# A helical minibinder against an actinomycete nucleoside deaminase

The starting design was a 90-residue minibinder that laid two helices across a patch of loops, strands and helix on a nucleoside deaminase from Actinomycetes. All complexes described here were computer models, and all binding outcomes were predicted from them, not measured.

Target sequence: MAQVVRMAEENVARGQRPYAALVVADGDIVGEGVNTVLADGDPTAHAETQAVRDACARRGSRTLGGAHLISSCHPCVMCQAVTQLAGIGTVYYAGPCMSRSTVVRPDLTIELAAVPSAARPFELFEQTGLVLLDDPALT

Starting binder sequence: SDKAEEKFRKNMRIFLRMFKRQNGGNEKVIKKQYKEAFKVAFASMLEEAVEEIEKEYGPISDEEYEEIKDELYEKAEEIAKEVYKEVMSE

The two are predicted to dock like this:
Amino acid sequence: MAQVVRMAEENVARGQRPYAALVVADGDIVGEGVNTVLADGDPTAHAETQAVRDACARRGSRTLGGAHLISSCHPCVMCQAVTQLAGIGTVYYAGPCMSRSTVVRPDLTIELAAVPSAARPFELFEQTGLVLLDDPALT
Amino acid sequence: SDKAEEKFRKNMRIFLRMFKRQNGGNEKVIKKQYKEAFKVAFASMLEEAVEEIEKEYGPISDEEYEEIKDELYEKAEEIAKEVYKEVMSE
């Protein structure tokens, strides 16, 4: 859990949004992702989505059954759908989501781990003067 | 203790200011986020307080841990109410 928060801090240091994610299977990190929406000009380049893509590429499979997603914050509705498509049933997140949407898809377990350092990436991001681009309020 | 309380206050401010900025003051959304922010800020506060005590006195028992946690929780609730009023009035 603390590692995903550190990844989010490092992403801010690169001028990106304060988000990171990991895919874990059997205690091993099998996929990694950070938010590159700003760098790639891609509104779908969320950390969770990228971690799932990375894990699938490493495994050579489109399914990640038995894996968990570890996120620096609560996944948005898009990333929840991506997670389910890959066969992941559980997401743990380190701290609260900054977006307006709190939609939770059925049949996905999303649990707060309350990581002590979870505020740190957002504190650092505020110092950059960059603005978090809100996803539209979908719900 | 004062350091732990200051840490809690700082973290609650960070989260609540960001929630207000991102959600346009929508209190229903902020209330849900408030509960999660409280849990994270409290975890940070508790970690700091226990670390300070263990540096000075060595490892603490499970009972001592729970007593510290209960005392800090009451204080955290007071601080969180103060910070919420402060941020929402800005």

On binder helix 1, Ile14, Phe15, Met18 and Phe19 covered a hydrophobic surface formed by the target's Pro96, Met98, Ala119 and Phe122. Beside them, binder Lys10 and Arg21 made salt bridges with target Glu123 and Glu126. On helix 2, Gln33 hydrogen-bonded to the backbone of target Cys97 and Glu36 to target Tyr93, while Ala43, Ser44 and Glu47 gathered around target Pro116.

## Phe15Tyr and Gln22Tyr

With Phe15Tyr and Gln22Tyr, predicted binding improved relative to the starting design. Binder Tyr15 kept the ring contacts with target Pro96, Met98, Ala119 and Phe122 and added a hydrogen bond to the Ala119 backbone. Binder position 22 gave up a backbone hydrogen bond to target Arg100, but its new ring extended from target Leu132 onto Met98 and Leu133. Either the extra polar anchor or the wider hydrophobic cover could have helped. This mutant became the baseline.

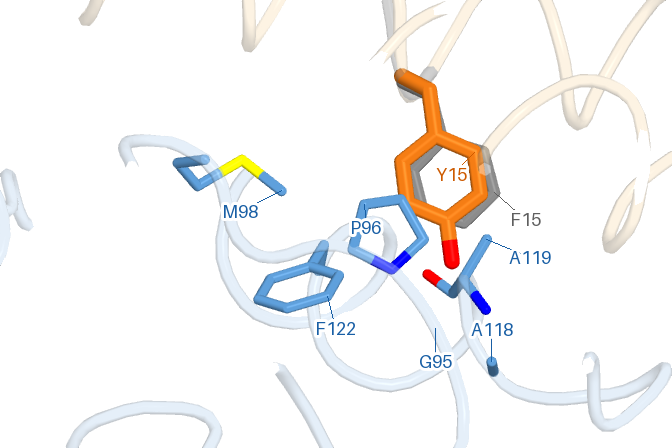
Phe15Tyr, with the old side chain in gray, the new one in orange, and target residues including Pro96, Met98, Ala119 and Phe122 in blue. The close-ups each come from a single predicted structure, whose polar contacts are dashed; the text follows the consensus of the predictions, so the two can differ.

## Met18Arg

Met18Arg against the baseline gave the advantage in predicted binding to the baseline. Methionine had lain against target Met98, Phe122 and Glu126. Arginine stayed on Met98 and formed a salt bridge with Glu126, but left Phe122. The charge pair apparently did not repay the lost hydrophobic contact.

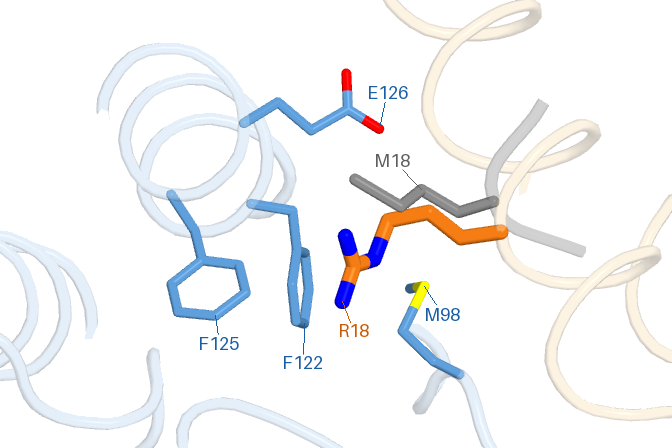
Met18Arg beside target Met98, Phe122, Phe125 and Glu126.

## Asn11Trp, Met18Asn, Asn23Asp and Glu36Pro

The mutant carrying Asn11Trp, Met18Asn, Asn23Asp and Glu36Pro showed a loss in computed affinity. Binder Trp11 spread over target Ala119, Arg120 and Glu123, and Asp23 bonded to the backbone of target Arg100. However, Asn18 lost target Phe122, and Pro36 retained only target Pro96, giving up Tyr93, Leu112 and a salt bridge with Arg100. Proline may also have strained helix 2, though no single swap could be blamed.

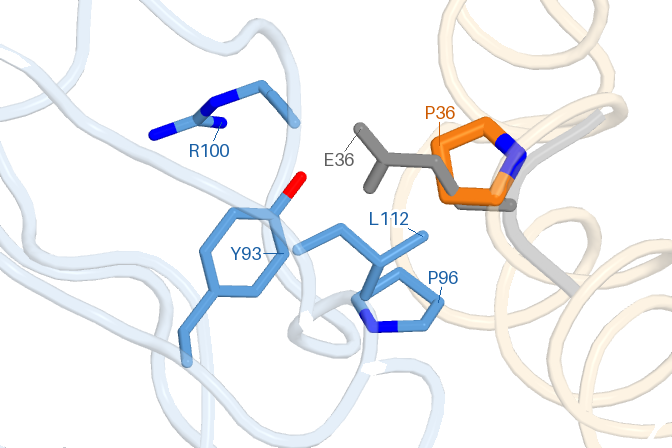
Glu36Pro with target Tyr93, Pro96, Arg100 and Leu112.

## Lys10Glu, Lys32Gln, Gln33Gly and Ala37Arg

For Lys10Glu, Lys32Gln, Gln33Gly and Ala37Arg together, predicted affinity fell steeply, and the binder could not be placed reliably. The old contacts suggested several causes. Binder Glu10 put an acid where lysine had paired with target Glu123, Gly33 removed the side chain that bonded to the backbone of target Cys97 and Met98, and Arg37 added bulk near target Pro96.

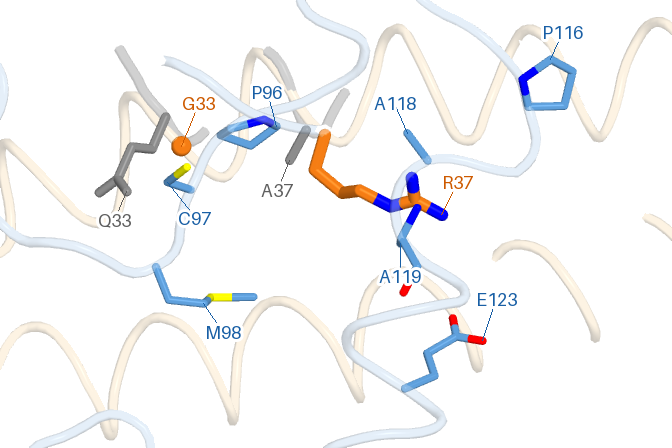
Gln33Gly and Ala37Arg, with target residues including Pro96, Cys97 and Met98.

## Phe19Leu and Glu36Asn

With Phe19Leu and Glu36Asn, modelled binding deteriorated sharply, leaving no dependable arrangement to inspect. Binder Phe19 had covered target Pro96 and Met98, and Glu36 had engaged target Tyr93 and Arg100. Shrinking one while neutralizing the other may have loosened both helices at once.

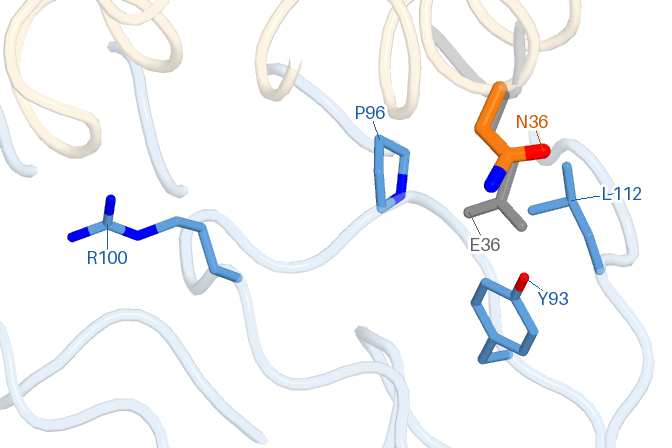
Glu36Asn near target Tyr93, Pro96, Arg100 and Leu112.

## Glu36Arg

Between Glu36Arg and the baseline, predicted binding favored the baseline. Arginine found hydrogen bonds to the backbone of target Cys97 and Ser99 but abandoned Tyr93, Pro96 and Leu112. Reversing the charge also removed the salt bridge with target Arg100. This single swap suggested that the site suited an acid able to accept a hydrogen bond from Tyr93.

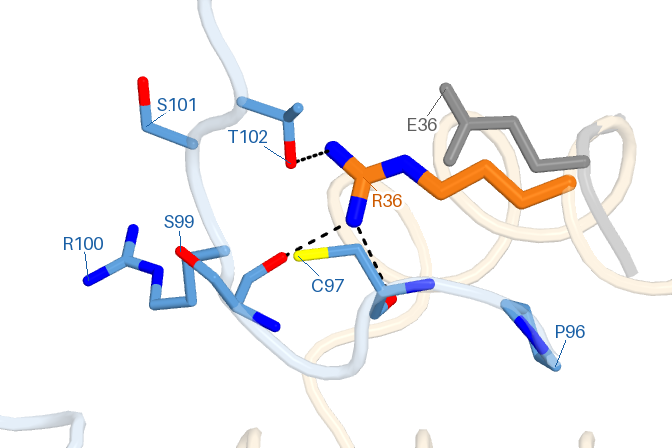
Glu36Arg, with the old binder laid onto the new pose, among target residues including Cys97, Ser99 and Arg100.

## Met18Ile

Met18Ile brought essentially no change in computed affinity. Isoleucine held target Met98 and Phe122 while letting go of Glu126, so another hydrophobic side chain of similar size seemed to serve about equally well. The baseline kept methionine.

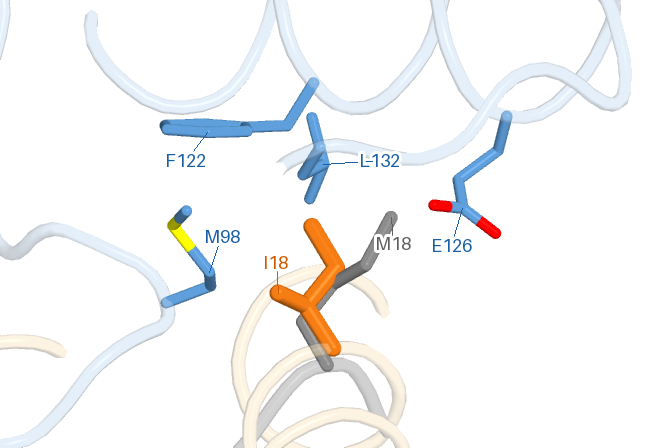
Met18Ile beside target Met98, Phe122, Glu126 and Leu132.

## Glu36Asp

For the Glu36Asp mutant, predicted affinity rose above the baseline. Aspartate preserved the hydrogen bond to target Tyr93 and the fit against Tyr93, Pro96 and Leu112, although the Arg100 salt bridge disappeared. Binder Val29 also gained contact with target Thr102. The salt bridge thus looked dispensable, and the shorter acid may have let helix 2 settle more comfortably. Asp36 was carried forward.

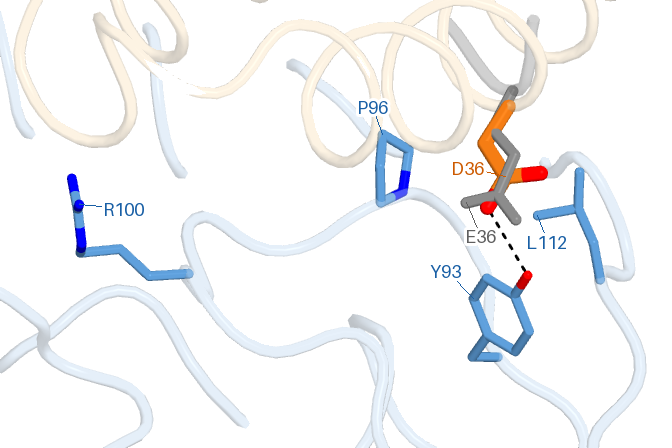
Glu36Asp with target Tyr93, Pro96, Arg100 and Leu112.

## Asp2Asn and Met18Arg

With Asp2Asn and Met18Arg, predicted binding deteriorated greatly relative to the new baseline. Binder position 2 had no lasting contact in either form. Arg18 again traded target Phe122 for a salt bridge with Glu126, and binder Tyr15 and Ile14 lost their hold on target Phe122 and Ala119, respectively. Erosion of the hydrophobic patch was a plausible cause.

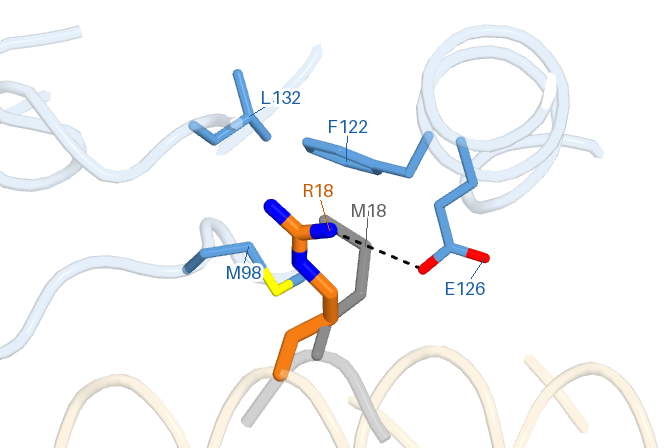
Met18Arg near target Met98, Phe122, Glu126 and Leu132.

## Met18Arg, Phe19Leu, Lys28Glu and Glu90Gln

Setting Met18Arg, Phe19Leu, Lys28Glu and Glu90Gln against the baseline gave the advantage in predicted binding to the mutant. This time binder Arg18 stayed on both target Met98 and Phe122, hydrogen-bonded to target Tyr19 and the Cys97 backbone, and formed a salt bridge with target Asp134. Binder Leu19 kept target Met98 but released Pro96. Binder Arg17 paired with target Glu126, and Gln33 and Ala37 closed onto target Met98.

The smaller leucine may have made room for arginine to reach its new partners. That remained an inference, since the swaps at binder positions 28 and 90, though lacking steady target contacts, were not tested separately. All four swaps entered the baseline.

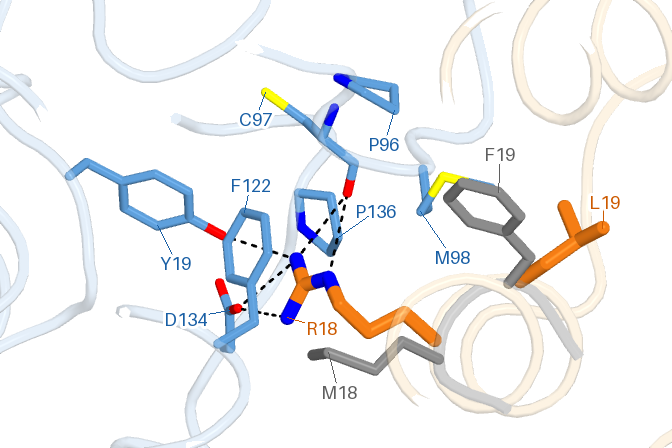
Met18Arg and Phe19Leu, with target residues including Tyr19, Cys97, Met98, Phe122 and Asp134.

## Arg18Val and Ser44Asp

The Arg18Val and Ser44Asp mutant showed a large loss in computed affinity and yielded no trustworthy complex. Valine could not supply arginine's polar links to target Tyr19, Cys97 and Asp134, while aspartate put a charge where serine had rested on target Pro116. Either could have contributed.

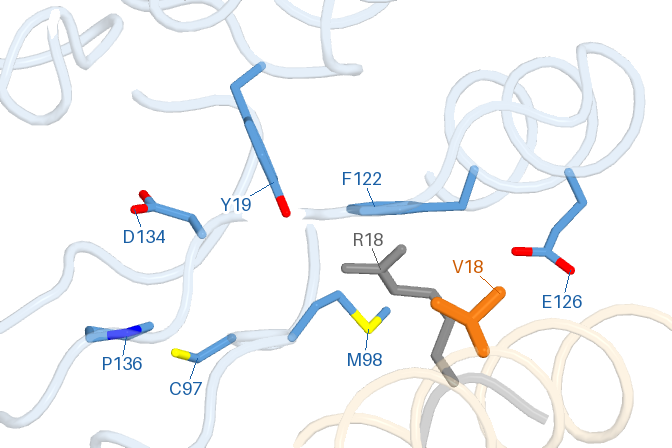
Arg18Val among target residues including Tyr19, Met98, Phe122 and Asp134.

## Tyr15Leu

For Tyr15Leu, predicted affinity fell far below the baseline, and the binder's placement became uncertain. Tyrosine had sat among target Pro96, Met98, Ala119 and Phe122 while bonding to the Ala119 backbone. Leucine offered neither the flat ring nor the hydroxyl, suggesting that hydrophobicity alone was insufficient here.

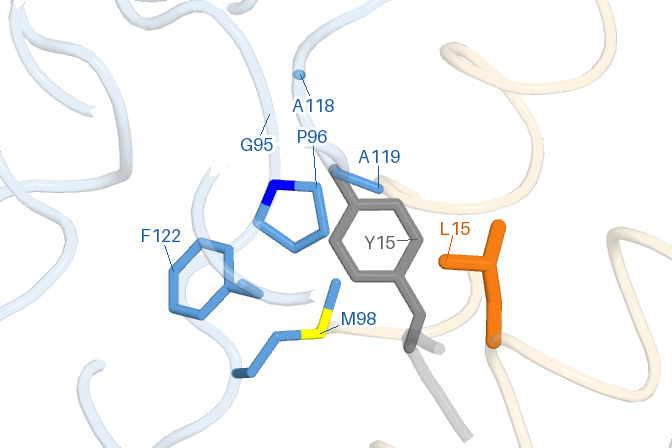
Tyr15Leu with target residues including Pro96, Met98, Ala119 and Phe122.

## Gly25Ala and Asp36Gly

With Gly25Ala and Asp36Gly, modelled binding deteriorated severely, and no reliable pose emerged. Glycine at binder position 36 removed the side chain that met target Tyr93, Pro96 and Leu112, and may have weakened the helix. Binder Gly25 had only grazed target Arg100, but alanine could have restricted the loop between the helices.

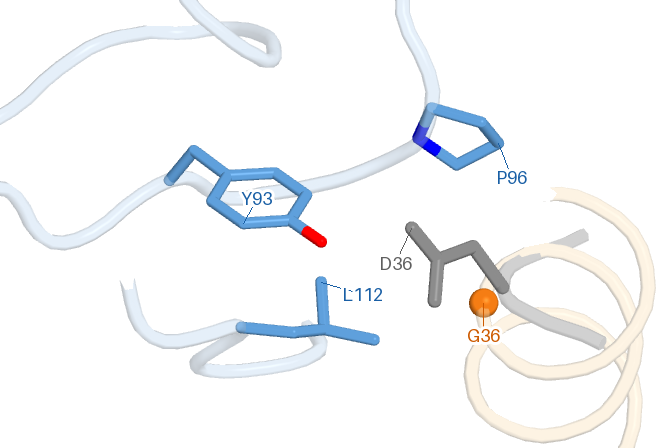
Asp36Gly beside target Tyr93, Pro96 and Leu112.

## Tyr15His and Tyr22Val

Against the Tyr15His and Tyr22Val mutant, the baseline held a wide advantage in predicted binding. The mutant could not be positioned with confidence. Histidine, smaller and more polar, probably matched binder Tyr15's hydrophobic surroundings poorly, and valine lacked the ring that binder Tyr22 had by then laid against target Asp134 and Pro136. Their effects could not be separated.

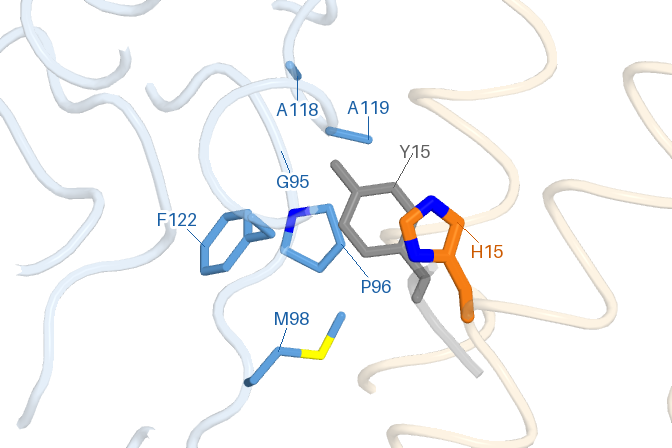
Tyr15His near target residues including Pro96, Met98, Ala119 and Phe122.

## Arg17Tyr, Arg18Ile, Tyr22Ser and Lys39Met

Arg17Tyr, Arg18Ile, Tyr22Ser and Lys39Met together produced a heavy loss in computed affinity. Binder Tyr17 touched target Glu126 without the former salt bridge. Ile18 kept target Met98 and Phe122 but none of arginine's polar links, and Ser22 kept the backbone hydrogen bond to target Arg100 while losing Asp134 and Pro136. Met39 lay on target Leu112 as lysine had. The losses along helix 1 seemed the likelier explanation.

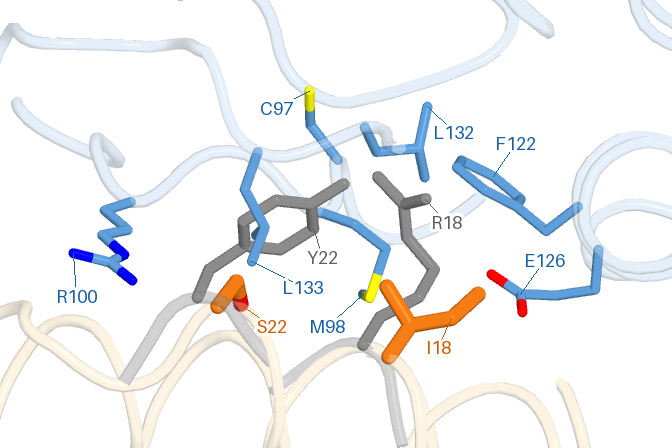
Arg18Ile and Tyr22Ser, with target residues including Met98, Arg100, Phe122 and Glu126.

## Lys32Glu

For Lys32Glu, predicted affinity dropped sharply, with no convincing bound arrangement. Lysine had hydrogen-bonded to target Tyr93 and leaned on Thr102. Glutamate could not act as the same donor, and it may have been repelled by the binder's own Asp36, one helical turn away.

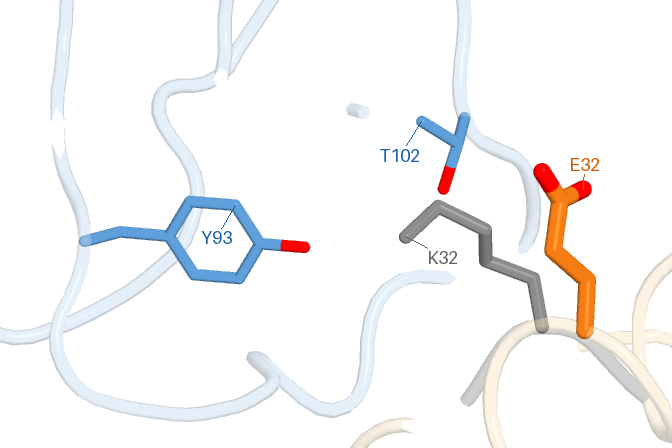
Lys32Glu beside target Tyr93 and Thr102.

## Arg17Lys, Leu19Phe, Arg21Gln and Ala43Phe

With Arg17Lys, Leu19Phe, Arg21Gln and Ala43Phe, expected binding deteriorated greatly, and the pose was unresolved. Binder Phe43 may have been too bulky for alanine's place against target Pro116, and restoring Phe19 may have crowded Arg18. The other swaps looked milder, since Lys17 kept the charge facing target Glu126 and binder Arg21 had made only marginal contact.

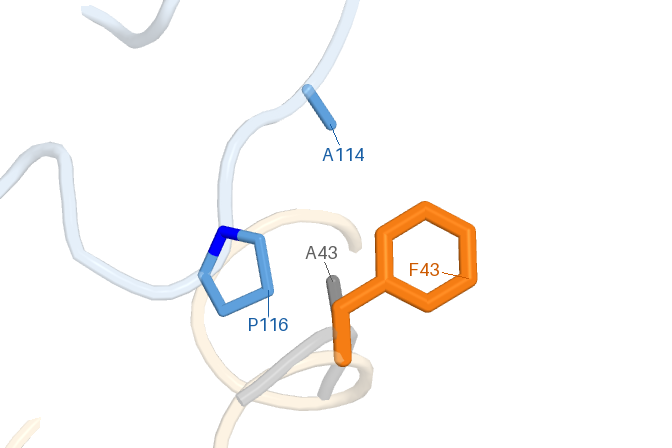
Ala43Phe next to target Ala114 and Pro116.

## Gly25Ala and Tyr34Asp

Comparing Gly25Ala and Tyr34Asp with the baseline, predicted binding strongly favored the baseline. The old residues had only brushed target Arg100 and Met98, and neither replacement made a lasting contact. The contacts did not explain the result, though an effect on the binder's own fold was possible.

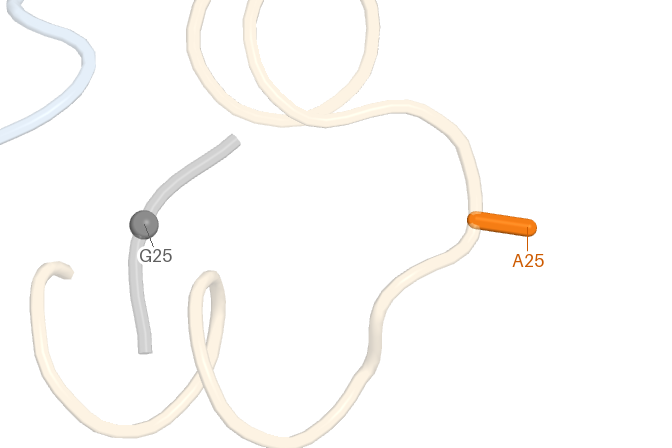
Gly25Ala, with the old binder laid onto the new pose and no target residue close enough to draw.

## The final design

The best design was the baseline established by Met18Arg, Phe19Leu, Lys28Glu and Glu90Gln, which also carried Phe15Tyr, Gln22Tyr and Glu36Asp. Its predicted binding was far better than that of the starting design, and its interface was modelled with confidence.

Final binder sequence: SDKAEEKFRKNMRIYLRRLKRYNGGNEEVIKKQYKDAFKVAFASMLEEAVEEIEKEYGPISDEEYEEIKDELYEKAEEIAKEVYKEVMSQ

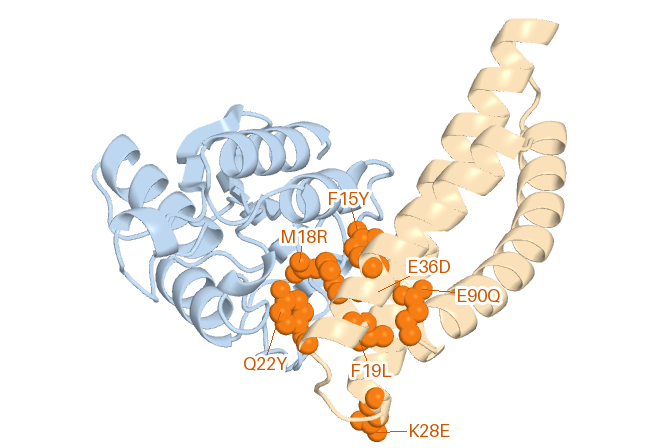
The whole final complex, with the target in pale blue, the binder in pale orange, and side chains that differ from the start as orange spheres.

## What the predictions favored

On binder helix 1, the predictions favored covering target Pro96, Met98, Ala119 and Phe122, with tyrosine at position 15 supplying both a ring and a hydrogen bond. Position 18 did best when it kept contact with target Phe122. Methionine and isoleucine both managed this, whereas arginine paid off only in the combination containing Leu19, where it also reached target Tyr19, Cys97 and Asp134. Binder Ile14 and Tyr22 extended the covered surface, and Lys10 and Arg17 complemented target Glu123 and Glu126.

On helix 2, they favored a short acid at position 36 and lysine at 32, both bonded to target Tyr93. Reversing either charge was disfavored, as was leucine at 15. Mutants with several swaps also argued, less directly, against glycine or proline in this helix, bulk at positions 37 and 43, acids at 10, 34 and 44, and replacing the loop's Gly25.